The target was the FAD assembly factor SdhE from Rhodobacterales.

Target sequence: MRSKLGKIGYRAKYRSIREMDLIFRQFWEIFKNNYSEEELAKFEKLIGEDDFDLYQWISGATAVPDEYQLLISQMRGQIARSRGKK

Starting minibinder sequence: PSPEEERERLLRLIALGAYYILLAFFYELGQAPPENWEEVFDFYARKLEEFYQEALAEAGDSEEVREIFAEVMERMRRRLARLKAQN

Predicted structure:
Amino acid sequence: MRSKLGKIGYRAKYRSIREMDLIFRQFWEIFKNNYSEEELAKFEKLIGEDDFDLYQWISGATAVPDEYQLLISQMRGQIARSRGKK
Amino acid sequence: PSPEEERERLLRLIALGAYYILLAFFYELGQAPPENWEEVFDFYARKLEEFYQEALAEAGDSEEVREIFAEVMERMRRRLARLKAQN
């Protein structure tokens, strides 16, 4: 069953991947054309934080620091929308 | 803006995209049950590879581009390994 489901599972997973890819592409096009220096600096500071802290903040396990609230909220919103939630 | 300034901005935007993939991976990993962790990793590793090819097309092959993607992949691998060790 696993080997026979591989192709079907791949197509279903592939469609999900394409939906996520579309959302990411829209994000990339926006940032490619309109990213301000201040927004870039804030993001660069965020990615310099500890990986476990980042994981806990973005996943919702712990409170997000005020300086990162808007950025992380926007990212979580983008990812949640890609999952088709209503 | 000079060609050098335009390239610097492009490289910073490429880093933004790569690290966005990292944070999306963290989000999805945090939502997934343990039996799905490898699937989530494989999905975002594929996204990273696809974006790497786009970055090469936009900015060319350079040490700076390669280092960005290598770092993100390493952070993804490390997070997965940490979760497996704790579970």

All structures and binding outcomes here were computed predictions, not measurements.

## Mutant 1: position 78

Changing the binder's arginine 78 to glutamine left predicted binding about the same. In helix 3, the arginine had formed a salt bridge with target Asp51, whereas glutamine made no lasting contact. That bridge seemed dispensable, and the starting design remained the incumbent.

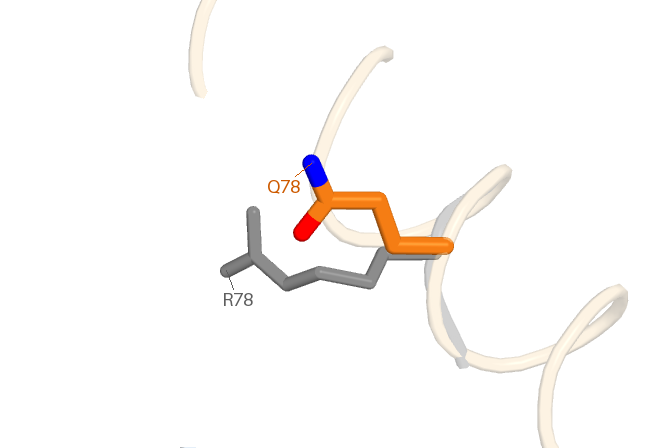
Arginine 78 to glutamine, with the old side chain gray and the new one orange; target residues, blue in the close-ups, are too distant to appear here. Throughout, dashed lines are the polar contacts of just the one model drawn; the discussion ignores those that don't recur across predictions.

## Mutant 2: position 36

Asparagine 36 to aspartate brought a predicted gain. Neither side chain at this helix 2 position held a consistent contact with the target, so the contacts did not explain the benefit. This mutant became the incumbent.

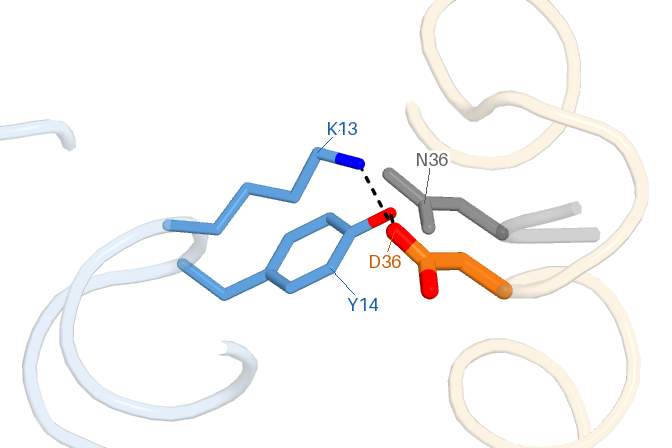
Asparagine 36 to aspartate, with target Lys13 and Tyr14.

## Mutant 3: positions 21, 23 and 69

With isoleucine 21 to tryptophan, leucine 23 to phenylalanine and phenylalanine 69 to methionine, the modelled interaction got weaker. In helix 1, the binder's Trp21 reached target Phe24, and its Phe23 added target Leu46, Ile47 and Ile58 to the leucine's partners. Position 69 stayed off the interface. The extra contacts did not account for the loss, and no single mutation could be blamed. All were dropped.

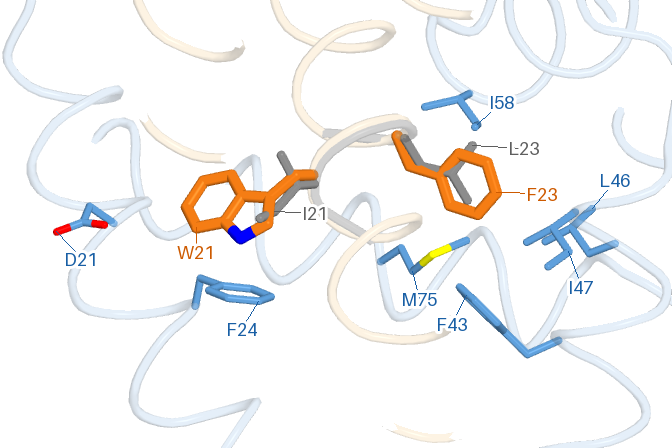
Leucine 23 to phenylalanine and isoleucine 21 to tryptophan, with target residues including Phe24, Leu46, Ile47 and Ile58.

## Mutant 4: position 24

Alanine 24 to lysine caused a large predicted loss. The small helix 1 alanine had rested against target Ile79, while lysine only grazed target Met20. A long, charged side chain probably fitted poorly in this nonpolar spot, and alanine stayed.

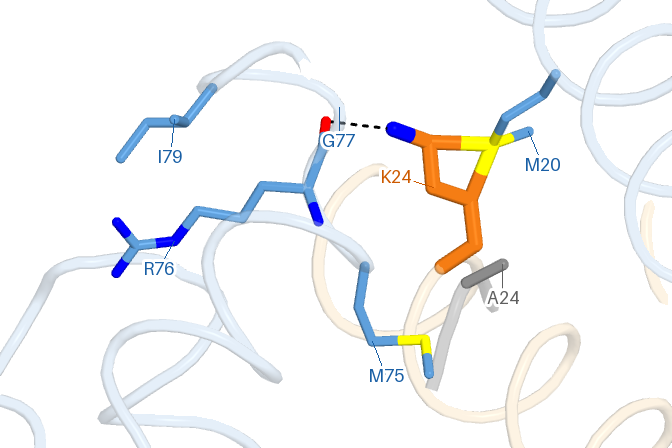
Alanine 24 to lysine, with target Met20, Met75, Arg76 and Ile79.

## Mutant 5: position 75

Arginine 75 to leucine made no appreciable difference to the modelled interaction. The helix 3 arginine had paired with target Asp51 and hydrogen-bonded to the backbone of target Ile47. Leucine merely leaned on Asp51, but the binder's Arg79 picked up a salt bridge there, perhaps compensating. The incumbent stood.

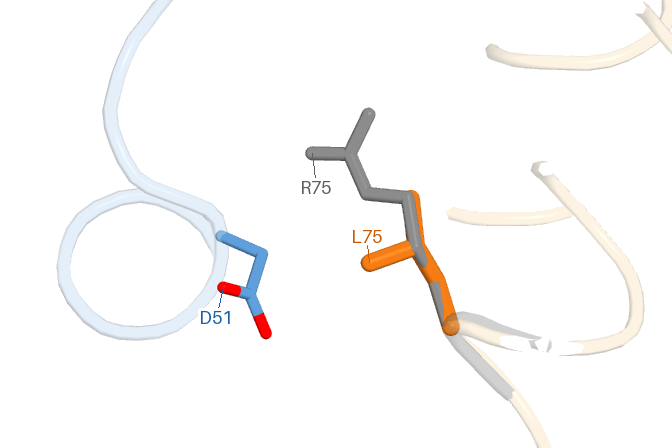
Arginine 75 to leucine, with target Asp51.

## Mutant 6: positions 16, 28 and 46

Together, leucine 16 to alanine, glutamate 28 to aspartate and arginine 46 to lysine were predicted to be neutral. The binder's Ala16 gave up target Phe27 and Leu40, kept Phe43 and met Phe31. Its Asp28 preserved the salt bridge to target Arg83, and position 46 remained out of contact. The set was not kept.

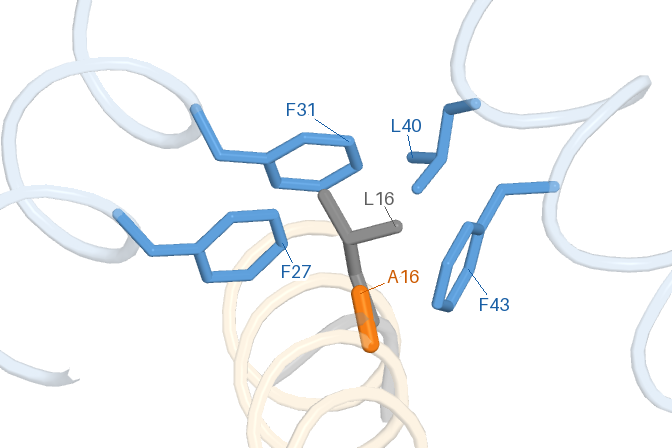
Leucine 16 to alanine, with target Phe27, Phe31, Leu40 and Phe43.

## Mutant 7: positions 20, 23 and 79

Combining tyrosine 20 to leucine, leucine 23 to phenylalanine and arginine 79 to methionine made the modelled interaction stronger. The binder's Leu20 left target Ile23 and settled among Phe24, Phe27, Phe43 and Met75. Its Phe23 again extended to target Leu46, Ile47 and Ile58. In helix 3, Met79 kept the arginine's contact with target Tyr55 and added Asp51 and Phe52.

A closer nonpolar fit was a plausible reason, though no mutation could be credited alone, and Phe23 had also been part of a losing combination. All three passed into the new incumbent.

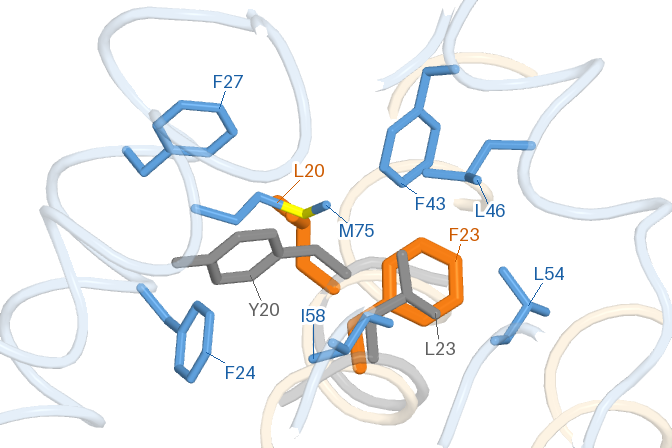
Leucine 23 to phenylalanine and tyrosine 20 to leucine, with target residues including Phe24, Phe27, Phe43, Leu46 and Met75.

## Mutant 8: position 26

A predicted loss followed from phenylalanine 26 to leucine. The helix 1 ring had lain against target Asp51, Leu54 and Tyr55, and leucine traded Asp51 for Ile58. A broad, flat side chain probably covered this patch better, so phenylalanine was retained.

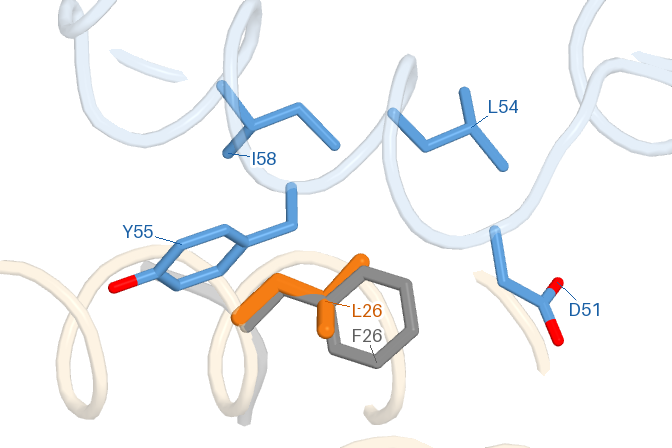
Phenylalanine 26 to leucine, with target Asp51, Leu54, Tyr55 and Ile58.

## Mutant 9: positions 20, 24 and 36

Leucine 20 to methionine, alanine 24 to serine and aspartate 36 to serine gave no clear predicted change. The binder's Met20 kept target Phe27 and Met75 but lost Phe24 and Phe43, while its Ser24 sat more firmly against target Ile79. Ser36 gave up a salt bridge that the incumbent's aspartate had by then formed with target Lys13. Opposing effects may have cancelled, and none of the mutations was adopted.

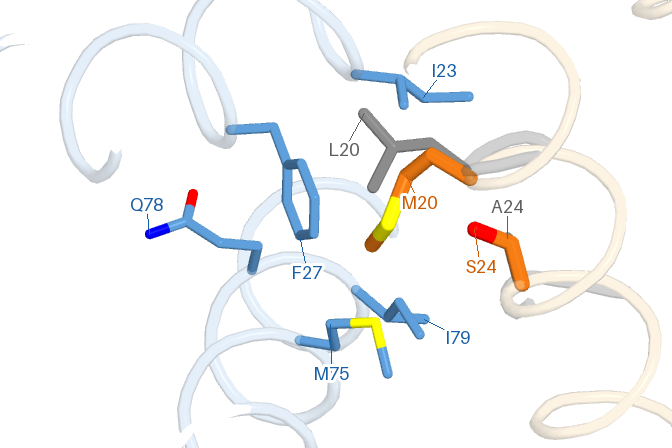
Leucine 20 to methionine and alanine 24 to serine, with target residues including Phe27, Met75 and Ile79.

## Mutant 10: position 17

Glycine 17 to arginine produced a large predicted gain. Glycine, in helix 1, had scarcely reached target Trp28, whereas arginine lay against it. The binder also moved on the target, bringing its Leu20 to Trp28 and its Tyr44 to target Asp21.

Arginine can lay its flexible chain and positive tip along an aromatic ring, which may have helped, as may the repositioning. This mutant took over as the incumbent.

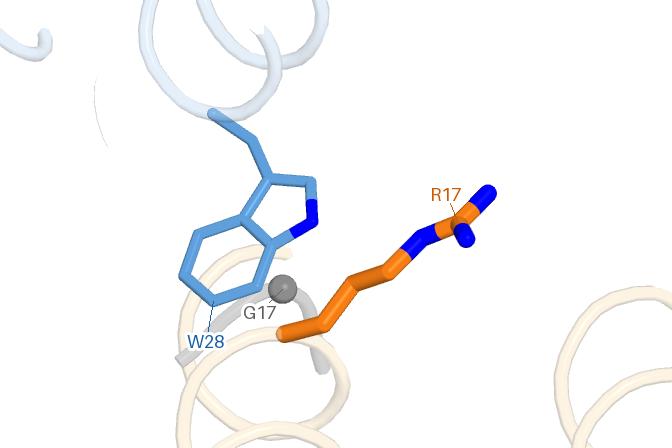
Glycine 17 to arginine, with target Trp28.

## Mutant 11: position 17

Arginine 17 to tryptophan made the modelled interaction much weaker. The new ring touched target Phe24 and Arg25 as well as Trp28, but the binder's Leu20 lost Trp28 and its Tyr27 lost target Met20. Rigid bulk apparently unsettled the neighboring fit, and arginine stayed.

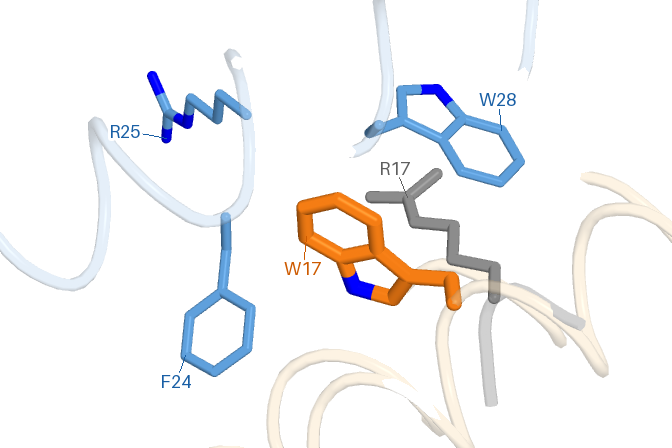
Arginine 17 to tryptophan, with target Phe24, Arg25 and Trp28.

## Mutant 12: position 75

Predicted binding held steady with arginine 75 to valine. Like leucine earlier, valine touched target Asp51 but could make neither the salt bridge nor the hydrogen bond to target Ile47. Those polar links again looked optional, and the incumbent was unchanged.

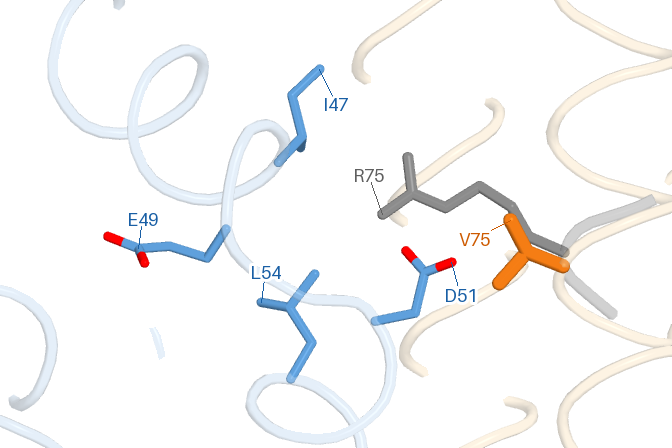
Arginine 75 to valine, with target Ile47, Glu49, Asp51 and Leu54.

## Mutant 13: position 46

Arginine 46 to glutamate yielded neither a predicted gain nor a loss. Neither side chain at this helix 2 site engaged the target, which probably explained why reversing the charge mattered so little. The mutation was set aside.

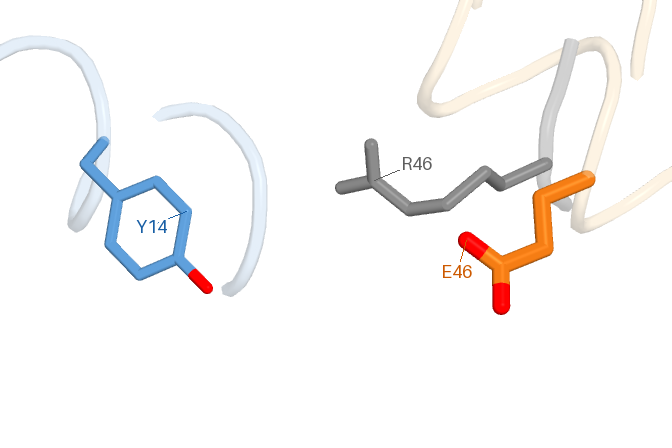
Arginine 46 to glutamate, with target Tyr14.

## Mutant 14: position 17

For arginine 17 to tyrosine, the predicted loss was large. Tyrosine met target Phe24 in place of Trp28, the binder shifted, and its Leu20 came away from target Trp28 and Met75. As with tryptophan, a stiff ring seemed unable to stand in for arginine, which was kept.

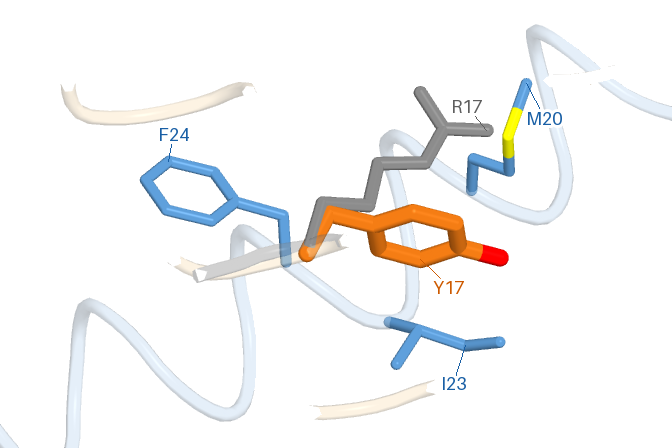
Arginine 17 to tyrosine, with target Met20, Ile23 and Phe24.

## Mutant 15: positions 9, 28 and 36

Arginine 9 to histidine, glutamate 28 to leucine and aspartate 36 to tyrosine left the modelled interaction much as it was. The binder's His9 still hydrogen-bonded to target Tyr35 but lacked the salt bridge to Glu37. Its Leu28 touched target Ile17 and Met20, as glutamate had, and its Tyr36 exchanged target Lys13 for Lys7 and Tyr10. These outer sites appeared tolerant, at least in combination, and the incumbent remained.

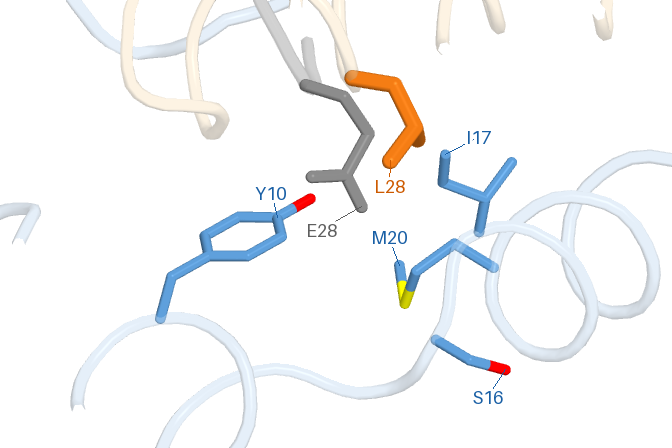
Glutamate 28 to leucine, with target Tyr10, Ser16, Ile17 and Met20.

## Mutant 16: position 23

Phenylalanine 23 to tyrosine was about even in predicted binding. The ring kept target Ile47, Leu54, Ile58 and Met75 but lost Phe43 and Leu46. This hydrophobic pocket seemed to accept a hydroxyl without rewarding it, so phenylalanine stayed.

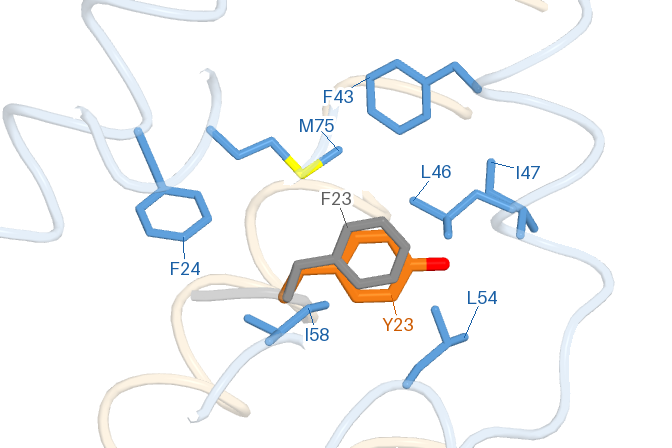
Phenylalanine 23 to tyrosine, with target residues including Phe43, Leu46, Leu54 and Met75.

## Mutant 17: position 27

With tyrosine 27 to glutamine, the modelled interaction was essentially unchanged. In helix 1, glutamine kept target Met20 and Phe24, lost Ile58, and hydrogen-bonded to Arg76, which tyrosine had simply touched. That bond may have offset the missing ring. The incumbent kept its place.

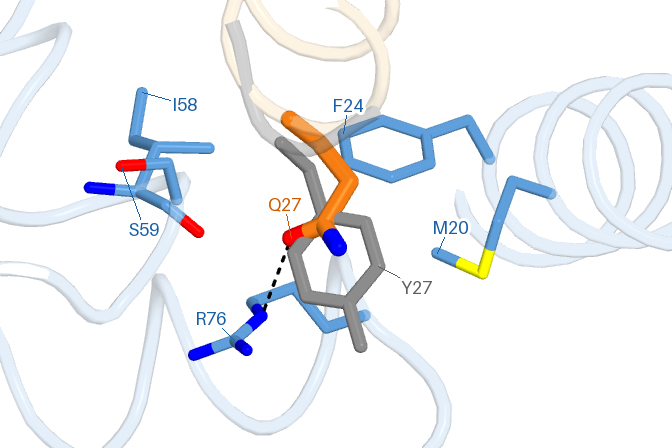
Tyrosine 27 to glutamine, with target Met20, Phe24, Ile58 and Arg76.

## Mutant 18: position 16

Leucine 16 to valine had little predicted effect. The shorter helix 1 side chain held on to target Trp28 and Phe43, lost Leu40 and Glu44, and gained Phe31. A smaller nonpolar residue appeared sufficient, but it did not displace the incumbent.

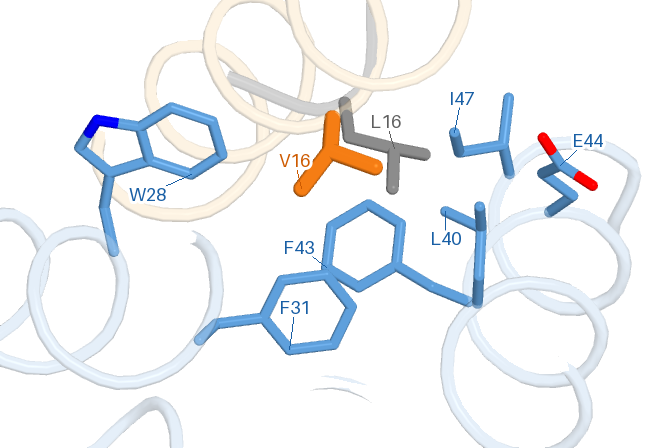
Leucine 16 to valine, with target residues including Trp28, Phe31, Leu40 and Phe43.

## The final design and the target's preferences

Mutant 10 was the best overall, with a confidently modelled interface and a large predicted gain over the start. It carried Arg17, Leu20, Phe23, Asp36 and Met79.

Final sequence: PSPEEERERLLRLIALRAYLILFAFFYELGQAPPEDWEEVFDFYARKLEEFYQEALAEAGDSEEVREIFAEVMERMRRMLARLKAQN

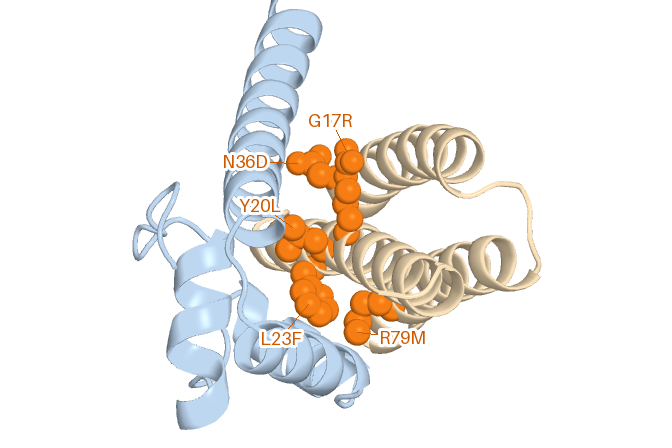
The final complex, with the target pale blue, the binder pale orange and the side chains that differ from the start as orange spheres.

The predictions favored a binder whose first helix covered the target's hydrophobic face. The clearest preferences were arginine at binder position 17, against target Trp28, and phenylalanine over leucine at 26, against target Leu54 and Tyr55. Between them, the binder's Leu20 and Phe23 filled the surface around target Phe43 and Met75, while its Met79 covered target Phe52 and Tyr55, though these three were favored only as a set. Position 24 appeared to need a small side chain, and position 16 accepted smaller nonpolar ones.

Aspartate at binder position 36, near target Lys13, gave a predicted gain but proved replaceable in combinations. The binder's Arg75 and Arg78 could each give up its salt bridge to target Asp51, and positions 27 and 46 were also forgiving. The predictions argued most strongly against aromatic rings at binder position 17 and lysine at 24, and added contacts alone did not guarantee a gain.